# Editing a minibinder against a helical face of aspartate kinase

A phenylalanine near the N-terminus of an alphaproteobacterial aspartate kinase offers the only aromatic ring in a largely helical binding site. Leucines and valines add to the nonpolar surface, while lysine, arginine and acidic residues supply charge. The binder designed against this site is a 69-residue miniprotein. All structures and effects on binding described here are computed predictions, and none has been measured.

Target sequence: MTTVLRDKFEMLSNMKPSLEDGEYVFCSLPNEGSKVHNLNPIATFHEREGLAVVLEKGEAHGAGFETSLAMRQITLNVNSALDGVGLTAGVAACLAEAGIPCNMVAAYHHDHIFVPAGLADRALQLLISLQGDSARAMRNVDGQ

Starting binder sequence: SVPPEESAENISVMRFLIMLVRHSDDLSDKDFEEIVKIQEKFVKDASPEFRGEAEALLAEGKAAIKAKQ

Modelled complex:
Amino acid sequence: MTTVLRDKFEMLSNMKPSLEDGEYVFCSLPNEGSKVHNLNPIATFHEREGLAVVLEKGEAHGAGFETSLAMRQITLNVNSALDGVGLTAGVAACLAEAGIPCNMVAAYHHDHIFVPAGLADRALQLLISLQGDSARAMRNVDGQ
Amino acid sequence: SVPPEESAENISVMRFLIMLVRHSDDLSDKDFEEIVKIQEKFVKDASPEFRGEAEALLAEGKAAIKAKQ
Repeated sequence: MTTVLRDKFEMLSNMKPSLEDGEYVFCSLPNEGSKVHNLNPIATFHEREGLAVVLEKGEAHGAGFETSLAMRQITLNVNSALDGVGLTAGVAACLAEAGIPCNMVAAYHHDHIFVPAGLADRALQLLISLQGDSARAMRNVDGQ
Repeated sequence: SVPPEESAENISVMRFLIMLVRHSDDLSDKDFEEIVKIQEKFVKDASPEFRGEAEALLAEGKAAIKAKQ
């Protein structure tokens, strides 16, 4: 097995997806940015249009944001984001082919996947299955 | 051939490998050759009830690789 394929199988077989408690909303604050000090976002991005923030659903509602597109967070517990290749693209592709839209947040220690709250259990099951299939593939190919 | 349960697991892996071919941008021709070898082995190992599906997935995998090359 080539090094690239082995690395992909190892990352996928060890991704350890976990579904986090809580619901989150992706919001945008105007460039004037005056209200962020009263909020506790778990992630922020500076965009030309404003400050993008990820807020807990209740906080987002209290701040006047739409909460109809609430997401749940799945953390990939493998520390695989060091070089920025491989795992994220494969995971996003698998979810997309299953009809599950996702937002990816690549953090220093882990990648995080945000999916529509109503699809979160399906997304988790798909990632657990992908992990199991990848681990079996590694054993079956190496056992030869 | 391997037992039907193992054949079903190998079928899932064959589908996964096709997904990698379609959606990964960092696979070389050497990686594609290895994917075909794995696919061909799983066809040879397939129990009778999975043989047709395994052969279809091998063909699909080869077509996906050609589209990238």

In the starting model, F16 and L17 on binder helix 1 rest against target F9. Binder E9 forms a salt bridge with target R136, and binder D26, in the loop after helix 1, forms another with target K8. Helix 2 meets both ends of the target chain. Each candidate is made from and compared with the working design, the best binder found up to that point.

## Helix 1, the loop and the start of helix 2

The variant carrying V13L and D31Q shows much poorer predicted binding. Before the edits, binder V13 lies against target D133 and A137, and binder D31 hydrogen-bonds to target T2. Afterwards the binder cannot be placed reliably on the target. Both side chains grow longer, but neither edit can be blamed alone.

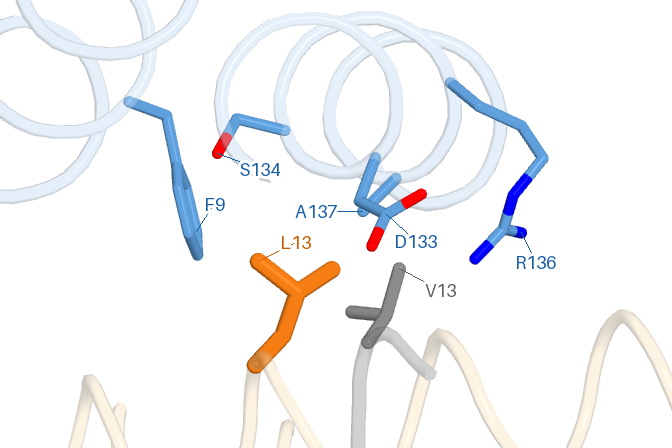
Binder edit V13L near target F9, D133, R136 and A137, with the old side chain in gray, the new one in orange and target residues in blue. Each close-up shows one of several predicted models, with close polar atoms joined by dashes; a bond that most other predictions lack is treated as absent in the text.

If we introduce D26L, what we expect to see is looser binding. The leucine finds target V85 but cannot keep the aspartate's salt bridge to target K8, and binder L20 and L27 also lose touch with that lysine. The charge pair may help hold the loop against the target.

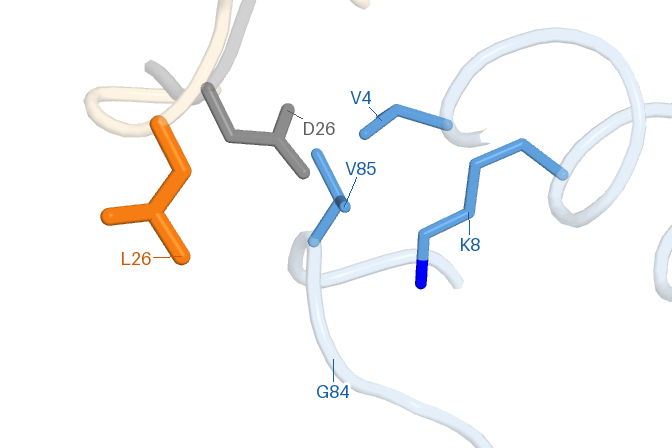
Binder edit D26L with target V4, K8, G84 and V85.

Introduced into the binder, K30L gives a predicted affinity that is roughly conserved. Lysine and leucine alike only graze target T2, which suggests that this helix 2 position is peripheral. The edit is not kept.

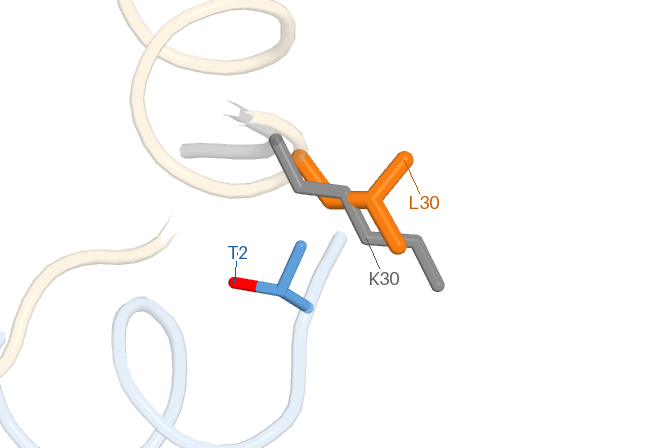
Binder edit K30L beside target T2.

The variant with V13P and L20W is predicted to bind far less strongly. The proline touches target L130 and D133, while the tryptophan extends the leucine's contact with target K8 to V4 and L5. The binder shifts, and its D26 loses the salt bridge. Proline can distort a helix and tryptophan may crowd the loop, so either could be responsible.

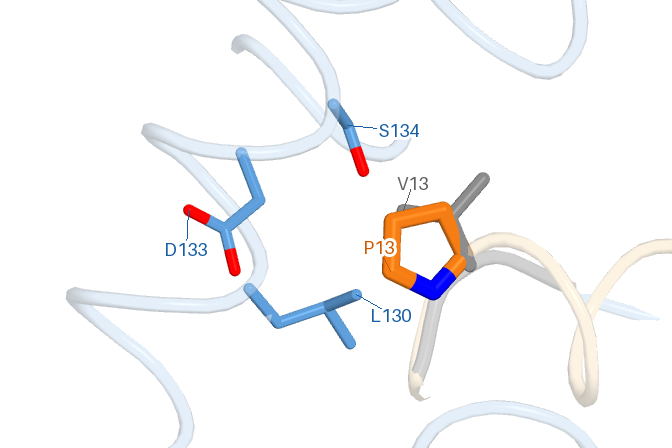
Binder edit V13P near target L130, D133 and S134, with the old binder overlaid on the new pose.

From what the model says, combining E9R with L27D likely diminishes binding sharply. Binder D27 turns a packing contact with target K8 into a salt bridge. Binder R9, however, puts a positive charge beside target R136, where the glutamate supplied a negative one. Repulsion is a plausible cause, although the loss of the loop leucine may also count.

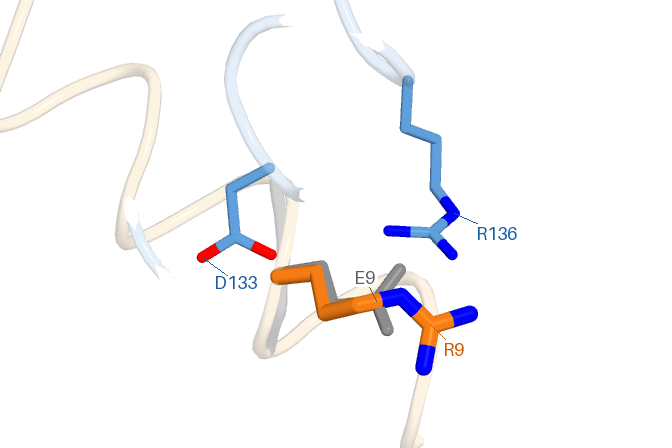
Binder edit E9R near target D133 and R136, with the old binder overlaid on the new pose.

The K30Y variant shows essentially unchanged binding in the model. Tyrosine brushes target T2 as lightly as lysine does, again suggesting that little depends on this side chain. The starting binder remains the working design.

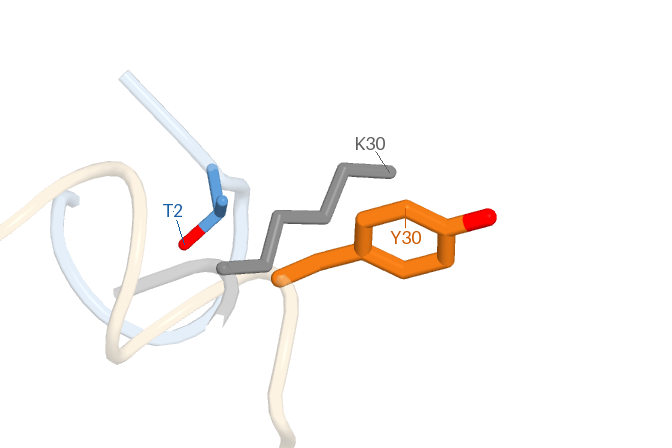
Binder edit K30Y beside target T2.

If we introduce D31M, the prediction is looser binding. Methionine lies against target T2 and V4 but gives up the aspartate's hydrogen bond to T2. Added nonpolar contact appears to be a poor substitute for a polar partner to the threonine.

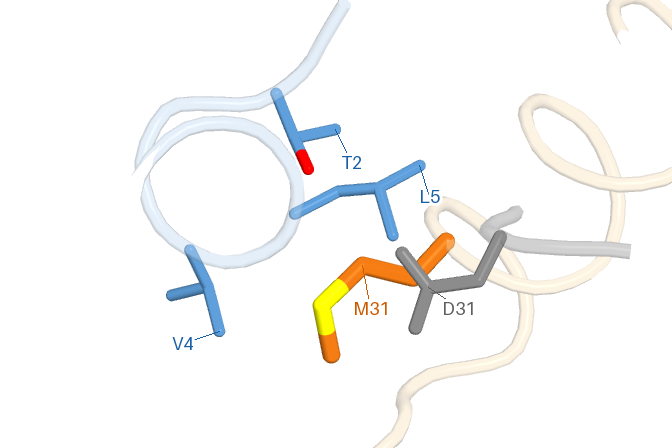
Binder edit D31M with target T2, V4 and L5.

## Around the nonpolar patch at target L5 and F9

Introduced into the binder, V13A gives an improved computed affinity. Where valine leans on target D133 and A137, alanine meets target F9. Nearby, binder S12 gains contact with target D133, and binder E6 with target N140. Alanine is smaller and favors helices more than the β-branched valine, so it may let helix 1 seat more comfortably. V13A enters the working design.

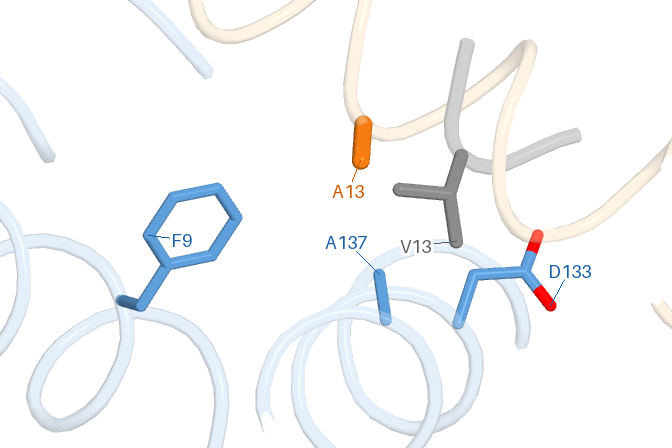
Binder edit V13A with target F9, D133 and A137.

The I35Y variant probably binds more strongly, according to the model. Isoleucine sits against target L5 and tyrosine hardly reaches it, so the local contact does not explain the gain. The binder does shift: its N10 switches its hydrogen bond from target N140 to R136, its A13 meets target R136, and its F16 reaches target D133. This repositioning may be the benefit. The working design now carries V13A and I35Y.

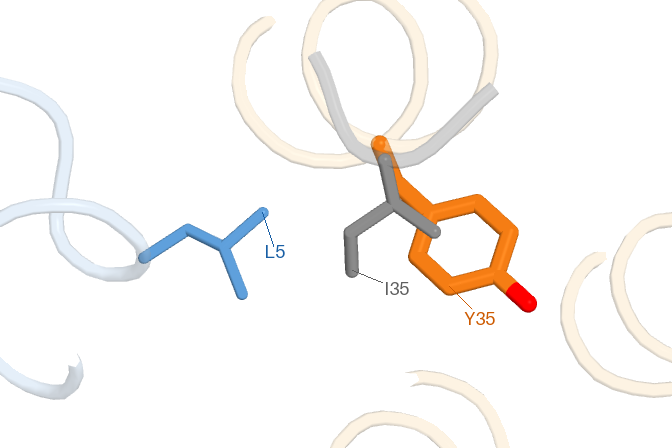
Binder edit I35Y beside target L5, with the old binder overlaid on the new pose.

From what the model says, E9Q together with F16V likely weakens binding greatly. Glutamine still touches target R136 but forms no salt bridge. Valine keeps the phenylalanine's contacts with target F9, L12 and L130 but falls short of D133 and S134. Charge and bulk are lost together, so their costs cannot be separated.

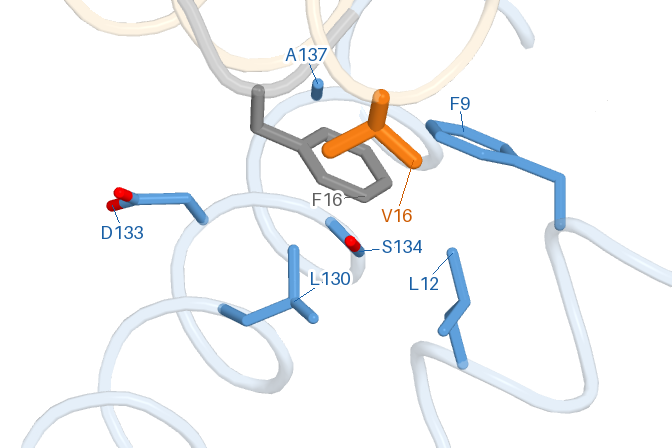
Binder edit F16V among target F9, L12, L130, D133, S134 and A137.

The variant with E6L and F16A shows poorer predicted binding. Binder E6 only skims target R136, whereas L6 settles against target N140. Binder A16 makes just glancing contact with target F9, L12, L130 and S134, all of which the ring covered. Leaving this patch underfilled is a likely cost, though F16A is not tested alone.

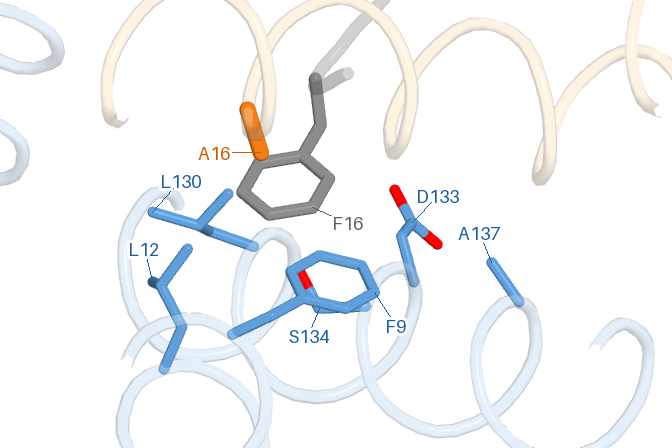
Binder edit F16A among target F9, L12, L130, D133, S134 and A137.

If we introduce Y35I and D45E, what the model gives is tighter binding. The restored isoleucine again rests on target L5, and binder D26 and L27 gain contact with target V4 and K8, respectively. Neither aspartate nor glutamate at binder position 45 touches the target consistently.

This candidate becomes the working design, carrying V13A and D45E. It differs from the earlier V13A design only by D45E, which points to a benefit from that edit when position 35 is isoleucine. No direct contact explains this, although glutamate's greater helix propensity might.

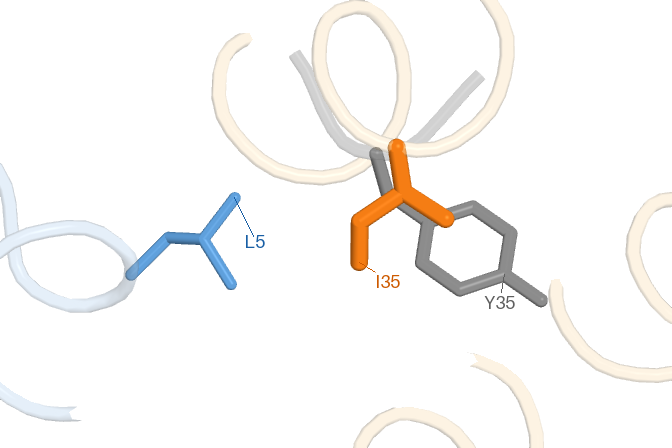
Binder edit Y35I beside target L5.

## The polar edges at target R136 and the target's N-terminus

Introduced together, N10H and D31I compromise the predicted affinity. Binder N10 and D31 hydrogen-bond to target R136 and T3, respectively, and both bonds disappear. In a shifted pose, the histidine lies against target N140 and the isoleucine against target T2 and V4. The outcome resembles that of D31M, but either edit may contribute.

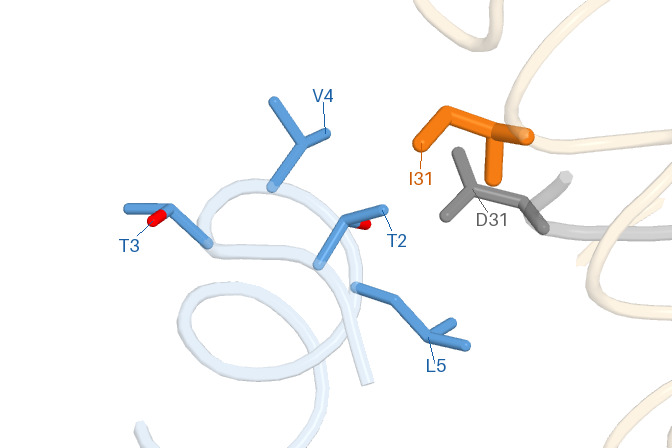
Binder edit D31I with target T2, T3, V4 and L5.

The variant with S12I and D26M is expected to bind much less strongly. Isoleucine touches target D133 without the serine's hydrogen bond, and methionine scarcely reaches target K8, the aspartate's salt-bridge partner. The binder moves, and its F16 leaves target L130. The result agrees with D26L, though the share due to S12I is unknown.

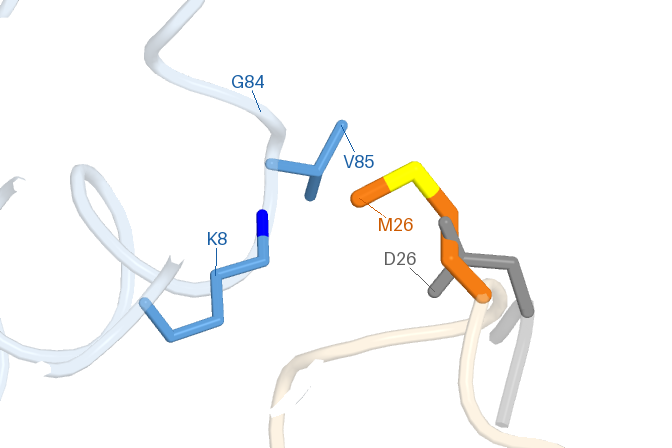
Binder edit D26M near target K8, G84 and V85, with the old binder overlaid on the new pose.

From what the model says, E9F with S12P likely diminishes binding severely. Phenylalanine lies along target R136 and proline against target D133, but the former salt bridge and hydrogen bond are gone and the pose changes. Lost polar pairing and a proline within helix 1 are both plausible causes.

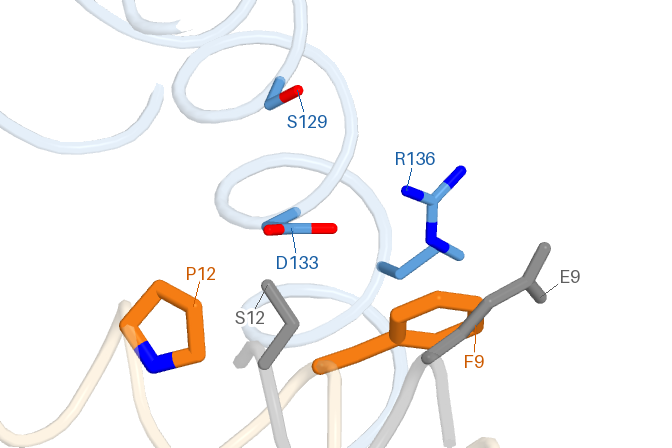
Binder edits E9F and S12P with target S129, D133 and R136.

The N10L variant shows poorer computed binding. Leucine cannot hydrogen-bond to target R136 as the asparagine does, and it rests on target N140 instead. As the binder shifts, its E9 loses the salt bridge to target R136 and its S12 the hydrogen bond to target D133. The asparagine may therefore keep its polar neighbors aligned with their partners.

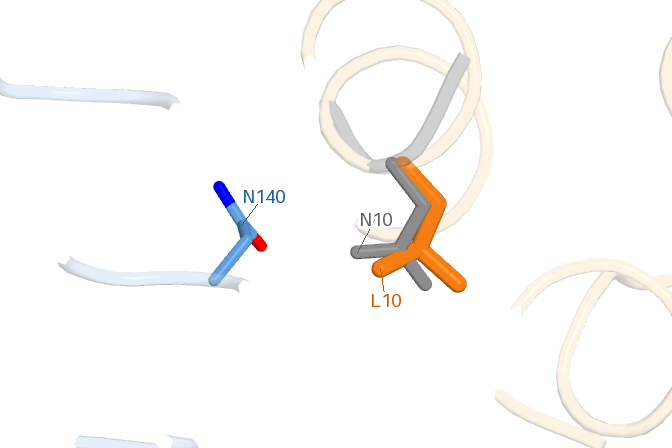
Binder edit N10L beside target N140, with the old binder overlaid on the new pose.

If we introduce E34P, predicted binding holds about steady. The glutamate touches target L5 and V141 and forms a salt bridge with target R6, while the proline meets only target M1. New hydrogen bonds from binder D31 to target T2 may compensate, but the contacts do not clearly explain why a helical proline is tolerated here. The edit is not carried forward.

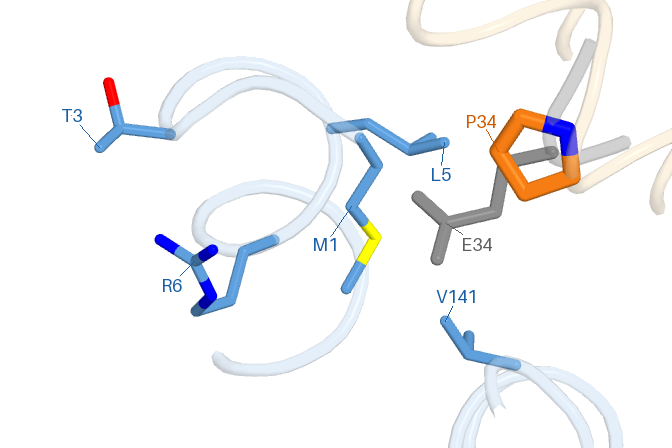
Binder edit E34P with target M1, T3, L5, R6 and V141.

Introduced into the binder, E6R gives a modelled affinity that is greatly compromised. The glutamate has only slight contact with target R136, and the arginine lies against target N140. The binder moves, separating its N10 and A13 from target R136 and its F16 from target L130. A positive charge near target R136 may be unfavorable even from a position that makes little direct contact.

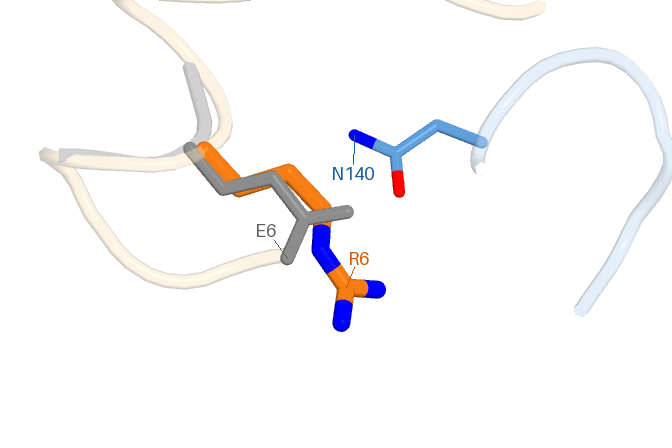
Binder edit E6R beside target N140, with the old binder overlaid on the new pose.

## The whole interface

The best design overall carries V13A and D45E, with position 35 back at isoleucine. It is predicted to bind far better than the starting binder, and its interface is modelled with confidence.

Final binder sequence: SVPPEESAENISAMRFLIMLVRHSDDLSDKDFEEIVKIQEKFVKEASPEFRGEAEALLAEGKAAIKAKQ

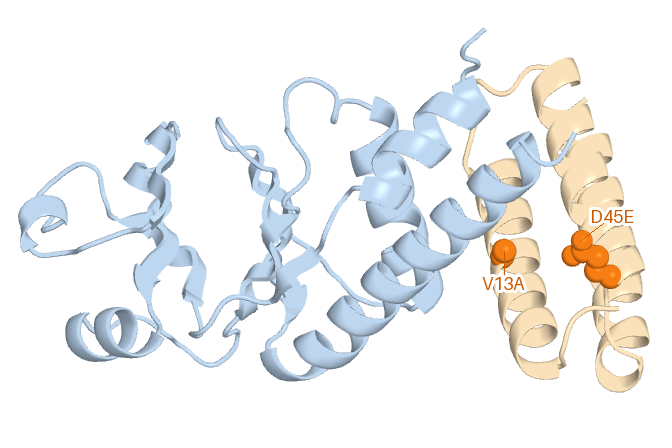
The whole final complex, with the target in pale blue, the binder in pale orange and the side chains that differ from the start as orange spheres.

At the center of the interface, the predictions favor a small residue near a large aromatic one. Alanine is preferred to valine at binder position 13, while binder F16 spans target F9, L12, L130 and their neighbors. Both candidates that shrink F16 fare worse, although each has a second edit. Binder L17, L20 and I38 complete the nonpolar cover over target F9, and binder L27 and I35 meet target L5. Binder M19 and H23 contact target A93 and E97, but neither is tested by an edit.

At the edges, the predictions favor matched polar groups. Single edits support binder D26 opposite target K8, binder N10 as a hydrogen-bond partner for target R136, and binder D31 beside the target's N-terminal threonines. Paired edits give less direct support to binder E9 opposite target R136 and binder S12 opposite target D133.

Elsewhere, binder helix 2 appears more permissive. Positions 30 and 34 tolerate the substitutions tried, position 35 accepts tyrosine or isoleucine, and glutamate is favored at position 45 without a lasting target contact. The predictions argue against replacing the polar groups at binder positions 10, 26 and 31 with nonpolar ones, and against adding positive charge near target R136. More tentatively, they also disfavor proline in helix 1 and a small side chain at position 16.